# Designing a nanobody against a Streptomyces UTRA domain

A tyrosine, set on a strand between two arginines, marks this site on a UTRA domain-containing protein from Streptomyces. The binder is a 122-residue nanobody. Nothing here comes from a binding experiment: all structures and outcomes are computed.

Target sequence: MTAGEPVLRRSRVYRDEHTHAVISHSTSWIPASFAEQLPELVMGKRLSGGTSIDVITRHTGRPVAQRFSSMWARITTPADAGTLEIPEDARAAVIVLTVRVVDTNGMTIEYGVDVGGPGSRWAKEESVG

Starting nanobody: QVQLVESGGGLVQAGASLRLSCAASGSTTFWTTDEMGWYRQAPGKQRELVAAIIFGDGDTNYADSVKGRFTISRDRAKNMVYLQMNSLKPEDTAVYYCNFNREGPFGSINSWGQGTQVTVSS

Computed backbone of the complex, before any changes:
């Protein structure tokens, strides 16, 4: 995002269906103009089989050109108690992921920060061929 | 990651009913924000959404062409999703695909079943 531009902030909590424990807490920012043009981004439901990025890029006609990602670990602090629903004095390792998504015009269309709850993991399956 | 197996397709006459089933399995746990649904594709046409359901709150979404005739439901204990298709029309003829979608951090999932043919004769 360019500094000073209006943005829409979205927060989500992802939970295990059975235990309801927090899997991760996600915050993302998108340009506010998309909120007016694409109400589905602000309705709170995703009933399409697509992603927020898919919706935006289809609307603009501009594919994603670059993604800038970082991932690191840290120990929880009392500030995590509310967002991860853990004891205030918990000291557990969590994973943080940030992603900035840029389209072919150089416009940042989404920036996200995700904090995985304790015990969460990143996993990837690749075909080698 | 998530394996999907459809069943229940077949050949029926217009006005009949069918019930499609989709079993979800795999090495992942399911999230309250996970979504399953049915898409269909007729020859020469693009794949289109038919119905979807969100795991946690059970909110549903239907294509306009099937509202009032089709009902999606989920058996949480069995990890099964069903599509009850009533008052079938020849226009409903298509391959129906089960879809599992998770948009989220640390690994998004978009999985498809093999498809099951539904043919509605006039």
């Amino acid at each position: 995002m360019t500094a000073g531009e209006p943005v829409l902030r979205r927060s989500r909590v992802y939970r295990d269906e059975h235990t309801h424990a927090v899997i991760s807490h996600s915050t993302s920012w998108i340009p506010a103009s998309f909120a007016e043009q694409l109400p589905e981004l602000v309705m709170g439901k995703r009933l399409s089989g697509g992603t927020s990025i898919d919706v935006i890029t289809r609307h603009t006609g501009r594919p994603v050109a670059q993604r800038f990602s970082s991932m690191w670990a840290r120990i929880t602090t009392p500030a995590d108690a509310g967002t991860l629903e853990i004891p205030e004095d918990a000291r557990a390792a969590v994973i943080v992921l940030t992603v900035r998504v840029v389209d072919t015009n150089g416009m940042t269309i989404e920036y996200g920060v995700d904090v995985g709850g304790p015990g969460s993991r990143w996993a990837k399956e690749e075909s080698v061929g | 990651q998530v394996q999907l197996v459809e069943s229940g397709g077949g050949l029926v006459q217009a006005g009949a009913s069918l019930r499609l089933s989709c079993a979800a399995s795999g090495s992942t746990t399911f999230w309250t924000t996970d979504e399953m649904g049915w898409y269909r594709q007729a020859p020469g046409k693009q794949r289109e959404l038919v119905a979807a359901i969100i795991f946690g709150d059970g909110d549903t979404n239907y294509a306009d062409s099937v509202k009032g005739r089709f009902t999606i439901s989920r058996d949480r204990a069995k990890n099964m999703v069903y599509l009850q298709m009533n008052s079938l029309k020849p226009e409903d003829t298509a391959v129906y695909y089960c879809n599992f979608n998770r948009e989220g951090p640390f690994g998004s999932i978009n999985s498809w079943g093999q498809g099951t043919q539904v043919t509605v004769s006039s």

Numbering runs sequentially along each chain, without an antibody scheme. Each variant adds one nanobody mutation to the running best, initially the starting design.

## T29K

The nanobody's T29, in CDR1, only grazes target D16. Can you tell whether lysine gains or loses predicted affinity? Neither, so it is not kept. K29 rests against D16 without a salt bridge, while the nanobody shifts and its E103 loses hydrogen bonds to target S52.

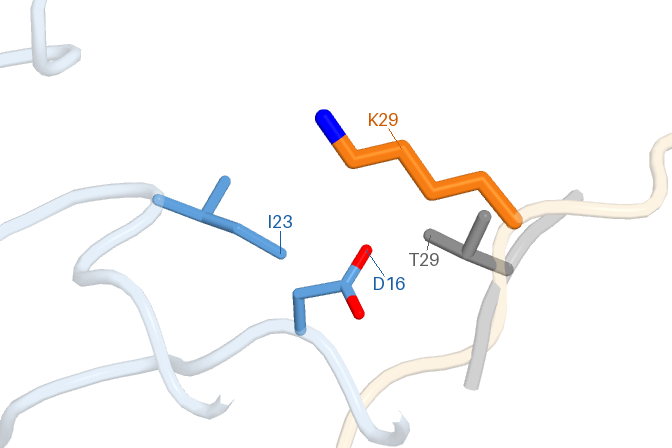
T29K near target D16 and I23, with the old side chain gray, the new one orange and target residues blue. Only one of the repeated predictions is pictured each time, with dashes for its possible hydrogen bonds; the discussion ignores those that don't recur across predictions.

## T33I

T33, also in CDR1, leans on target Y14. Where does the isoleucine variant land relative to the running best? Below it, in the prediction. I33 hardly reaches Y14, and the nanobody's F106 loses several contacts as the binder moves. The bulkier side chain may not fit.

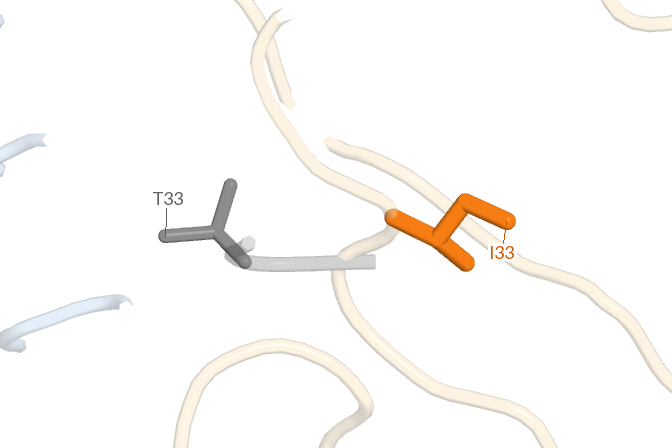
T33I, with the old binder overlaid on the new pose and no target residue near enough to draw.

## W31I

CDR1's W31 lies against target Y14 and I23. Does isoleucine weaken or strengthen modelled binding? It weakens it. I31 touches target Y14 and R15 but loses I23, perhaps because it lacks the reach of a ring.

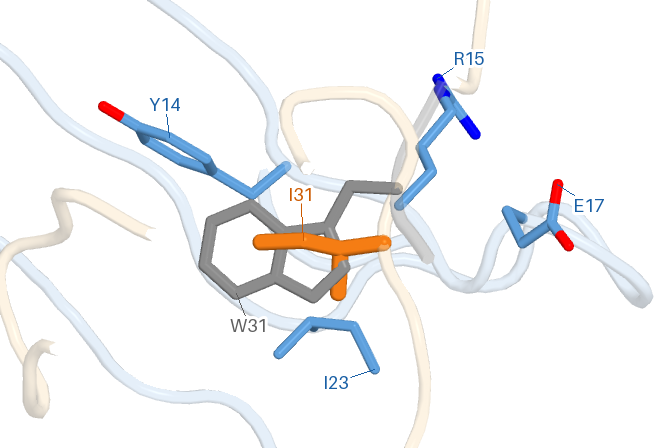
W31I beside target Y14, R15, E17 and I23.

## N101D

N101, in CDR3, touches target G49. Would you say aspartate gains or loses predicted affinity? Affinity is about unchanged, and asparagine stays. D101 makes no lasting contact, suggesting that the original one contributes little.

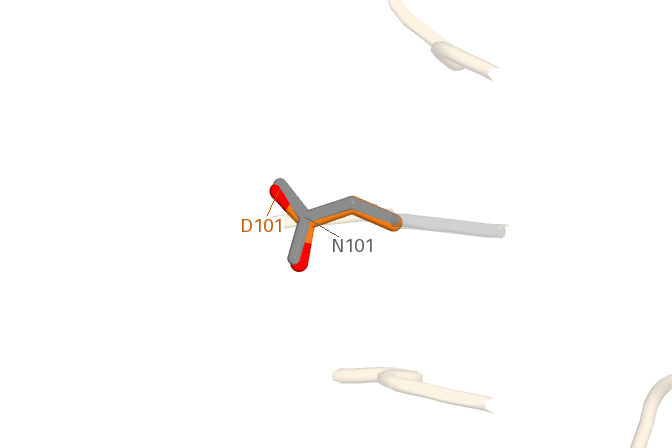
N101D, with the old binder superimposed on the new pose and no target residue close enough to show.

## N101L

The same asparagine, beside target G49, now becomes leucine. Is that a gain or a loss in computed affinity? A gain, and N101L joins the running best. L101 settles against target G50, and the nanobody's D57 picks up a salt bridge to target K45. Glycines leave backbone exposed, which a nonpolar side chain may cover well.

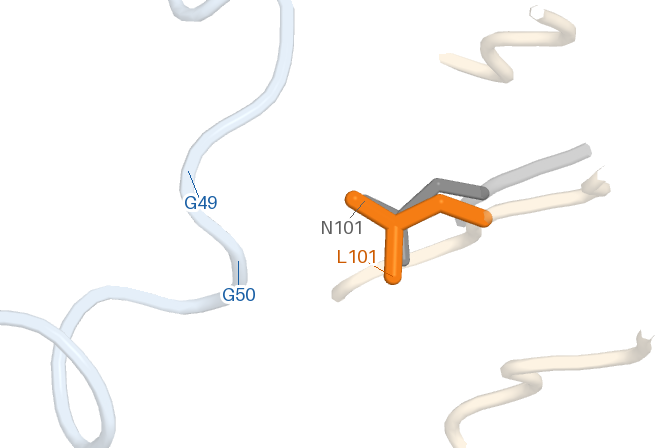
N101L next to target G49 and G50.

## D59R

CDR2's D59 forms a salt bridge with target K45. Where does the prediction place this charge reversal? On par with the running best, which stands. R59 only brushes target K45 and L47, so the lost bridge seems dispensable, possibly because the nanobody's D57 can also pair with that lysine.

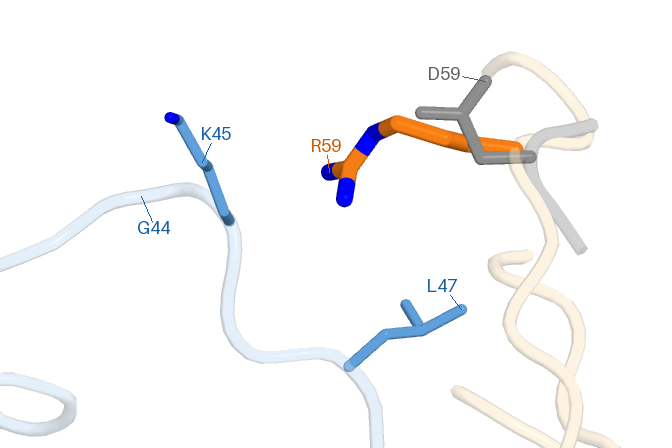
D59R near target G44, K45 and L47.

## S108K

S108, in CDR3, has no stable contact with the target. Does lysine weaken or strengthen predicted binding? It strengthens it, and S108K is carried forward alongside N101L. K108 lies along target T51 and I53, hydrogen-bonds to S52 and forms a salt bridge with E110. Its length and charged tip probably reach partners that serine cannot.

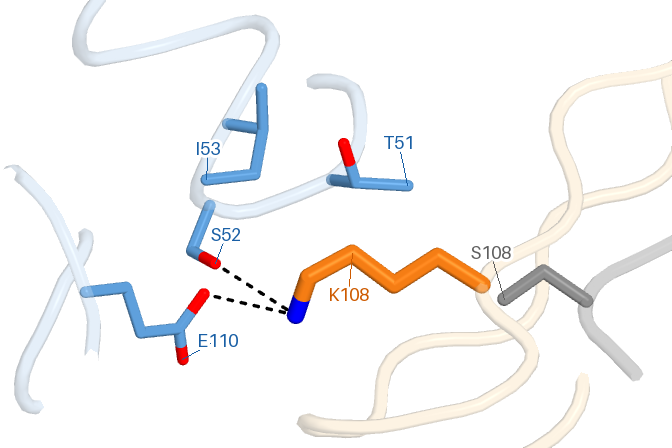
S108K with target T51, S52, I53 and E110.

## F55L

CDR2's F55 rests on target E17. Do you expect leucine to gain or lose affinity? It is predicted to lose. L55 scarcely meets E17, and the nanobody's Y39 loses its hydrogen bond to the target S48 backbone. The broad ring may cover the glutamate better.

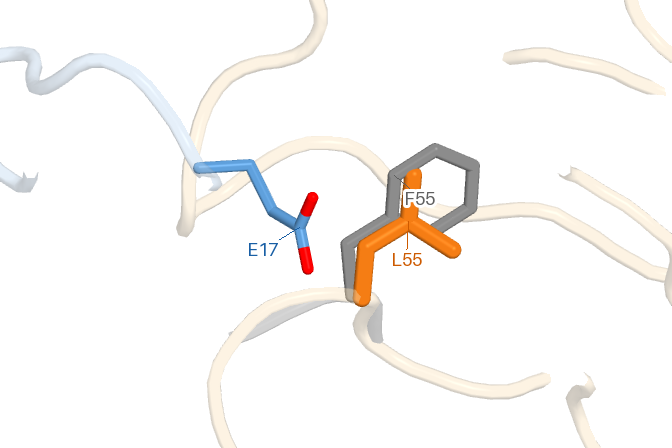
F55L beside target E17.

## T32S

CDR1's T32 shares a backbone-to-backbone hydrogen bond with target R15. Can you say whether serine raises or lowers computed affinity? It lowers it. The bond survives, so the contacts offer no explanation. Threonine's branched side chain may help hold the backbone in an extended shape.

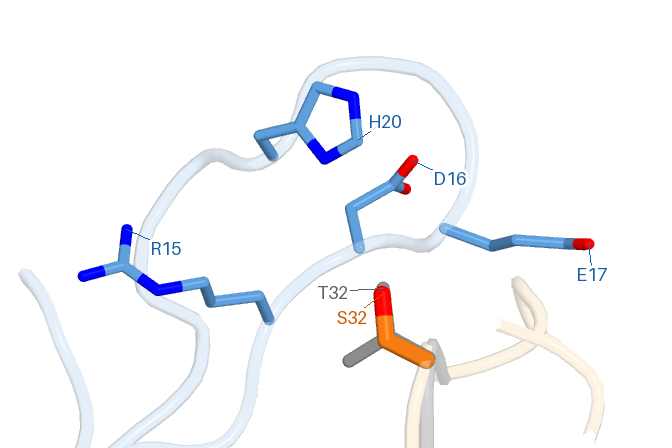
T32S among target R15, D16, E17 and H20.

## E103H

CDR3's E103 hydrogen-bonds to target Y14 and S52 and touches R46 and T51, though it sits near the like-charged target E110. Where does the histidine variant land? Below the running best, as modelled. H103 touches only target G50, the nanobody moves, and its E35 loses hydrogen bonds. Glutamate's polar network apparently outweighs any repulsion.

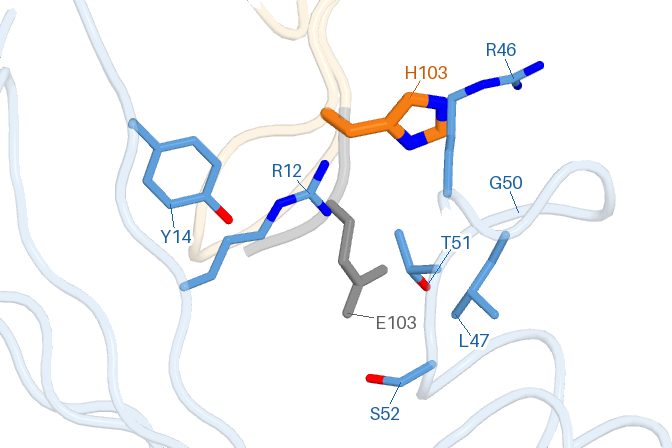
E103H with surrounding target residues, including Y14, R46, G50 and S52.

## F30D

CDR1's F30 bonds backbone to backbone with target E17. Does aspartate weaken or strengthen predicted binding? It weakens it. D30 keeps the bond but brings a negative charge against E17, and repulsion is a likely cause.

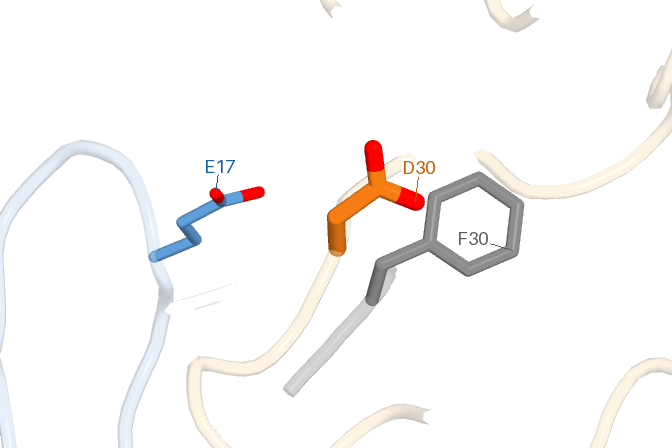
F30D next to target E17.

## E35Y

The nanobody's E35 hydrogen-bonds to the backbone of target R46, L47 and S48. Does the tyrosine variant gain or lose affinity? It loses, according to the prediction. Y35 makes only glancing contact with R46 and S48. A compact carboxylate can accept hydrogen bonds from neighboring backbone amides, which a bulky ring probably cannot reproduce.

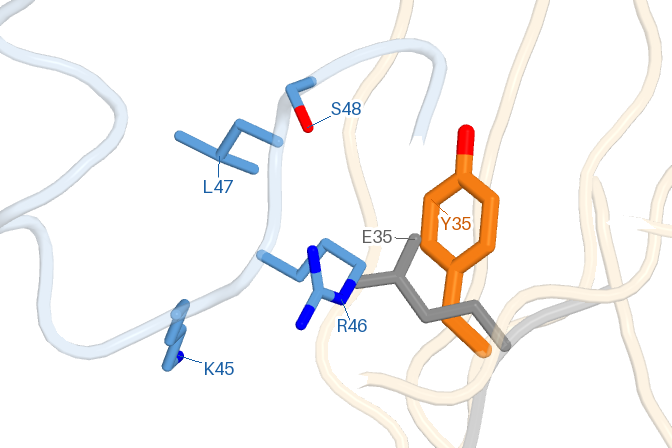
E35Y against target K45, R46, L47 and S48.

## W31Y

The nanobody's W31, still against target Y14 and I23, now becomes tyrosine. Would you expect a gain or a loss? Predicted affinity rises, and W31Y joins N101L and S108K. Y31 touches target R15 and, unlike isoleucine, retains I23. The nanobody's F30 and T32 gain contact with target E17, though its F55 loses it. A smaller ring may preserve reach while letting CDR1 sit closer.

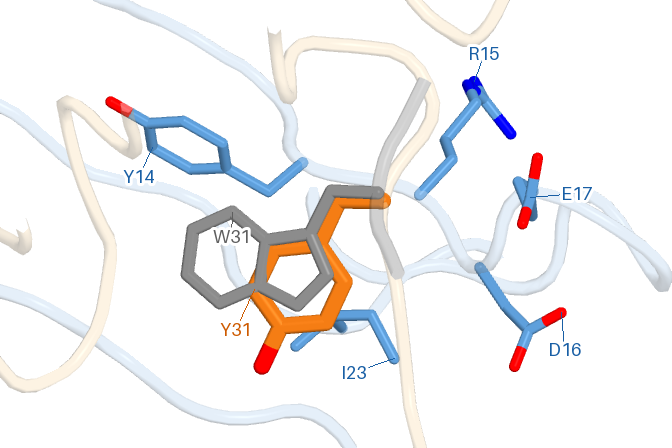
W31Y among target Y14, R15, D16, E17 and I23.

## N110G

CDR3's N110 hydrogen-bonds to target D54. Where does the glycine variant land relative to the running best? Far below it, in the prediction. G110 holds no contact, and the nanobody repositions. Glycine removes the bonding side chain and probably loosens the loop too.

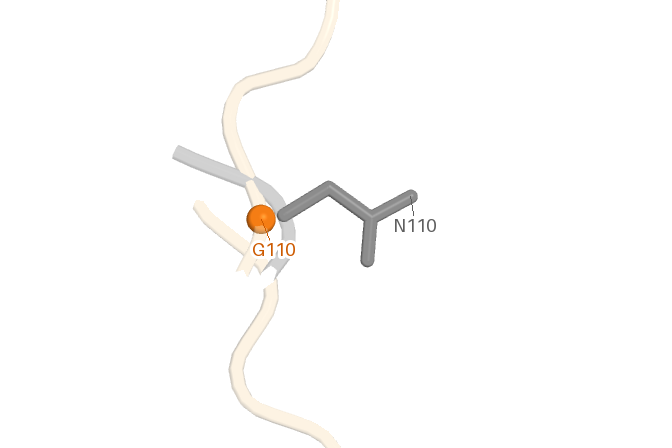
N110G, with the old binder laid over the new pose and no target residue near enough to draw.

## K108S

The nanobody's K108 engages target T51, S52, I53 and E110, but lies near the positive target R10. Does returning to serine weaken or strengthen modelled binding? It weakens it. S108 just grazes T51, suggesting that lysine's contacts more than repay any repulsion.

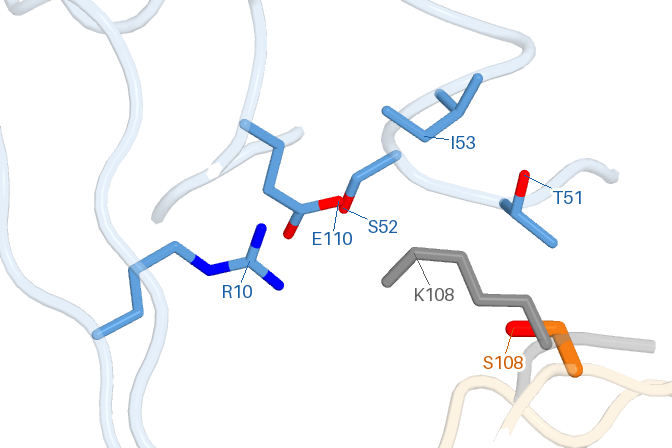
K108S near target R10, T51, S52, I53 and E110.

## K108N

The same lysine, salt-bridged to target E110, becomes asparagine. Does this variant gain or lose predicted affinity? It loses. N108 retains target T51 but misses S52, I53 and E110. Polarity alone seems insufficient without lysine's length and charge.

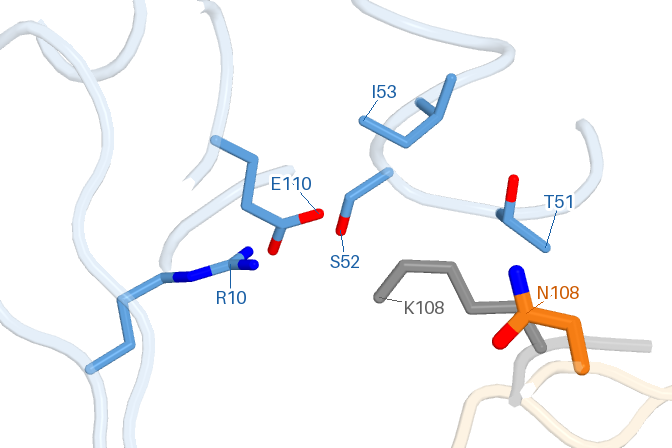
K108N near target R10, T51, S52, I53 and E110.

## L101S

The nanobody's L101 now nestles against target R46, G50 and T51. Can you tell whether serine gains or loses computed affinity? It loses heavily. S101 has no persistent contact, and the nanobody's E35 loses its bonds to the target R46 and L47 backbone. Leucine's nonpolar bulk probably steadies this whole patch.

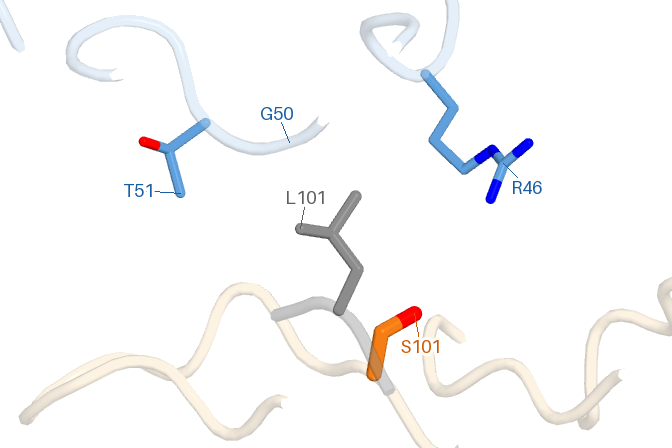
L101S beside target R46, G50 and T51.

## T32V

Besides its backbone bond to target R15, the nanobody's T32 now touches the target's R15 and E17. Where does the valine variant land? On par in the prediction, so threonine stays. V32 keeps all these contacts. Since valine is tolerated and serine fares worse, the branched shape seems to matter more than the hydroxyl.

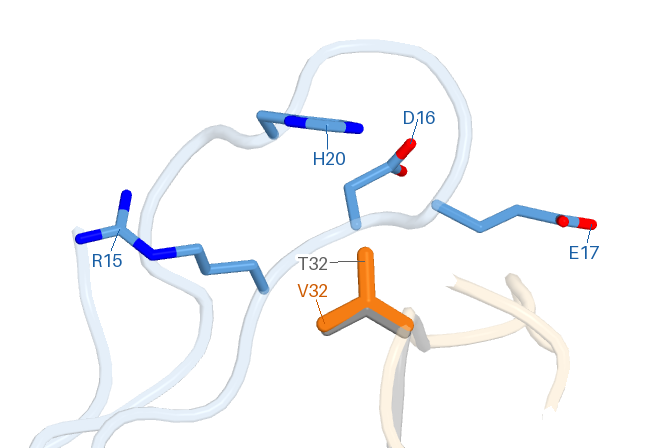
T32V among target R15, D16, E17 and H20.

## What this target wants

The best design carries W31Y, N101L and S108K. It is predicted to bind far better than the start, with a confidently modelled interface.

Final nanobody: QVQLVESGGGLVQAGASLRLSCAASGSTTFYTTDEMGWYRQAPGKQRELVAAIIFGDGDTNYADSVKGRFTISRDRAKNMVYLQMNSLKPEDTAVYYCNFLREGPFGKINSWGQGTQVTVSS

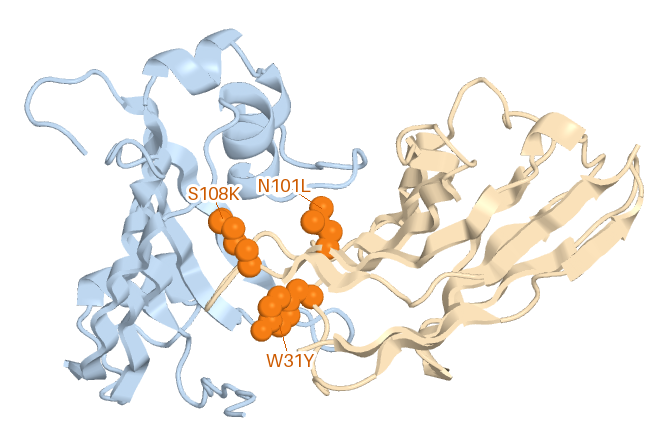
The final complex, with the target pale blue, the nanobody pale orange and the mutated side chains as orange spheres.

In CDR3, the predictions favor nonpolar bulk at 101, leucine against target R46, G50 and T51, and a long positive side chain at 108, lysine reaching target E110. They also favor glutamate at 103, between target R10, R46 and S52, and asparagine at 110, bonded to target D54. The nanobody's P105 and F106 cover the target's strands, with F106 against target L97 and W122, but neither is varied here.

Elsewhere in the nanobody, the predictions favor an aromatic ring at 31, preferably tyrosine, a branched residue at 32, threonine over isoleucine at 33, glutamate at 35 for the target's loop backbone, and phenylalanine over leucine at 55. Positions 29 and 59 tolerate the positive residues tried. Framework R74 and R76, also untested, form salt bridges with target E17.

The changes to avoid, by these predictions, are a negative charge at nanobody position 30, a ring replacing either glutamate at 35 or 103, and short side chains at 101, 108 or 110.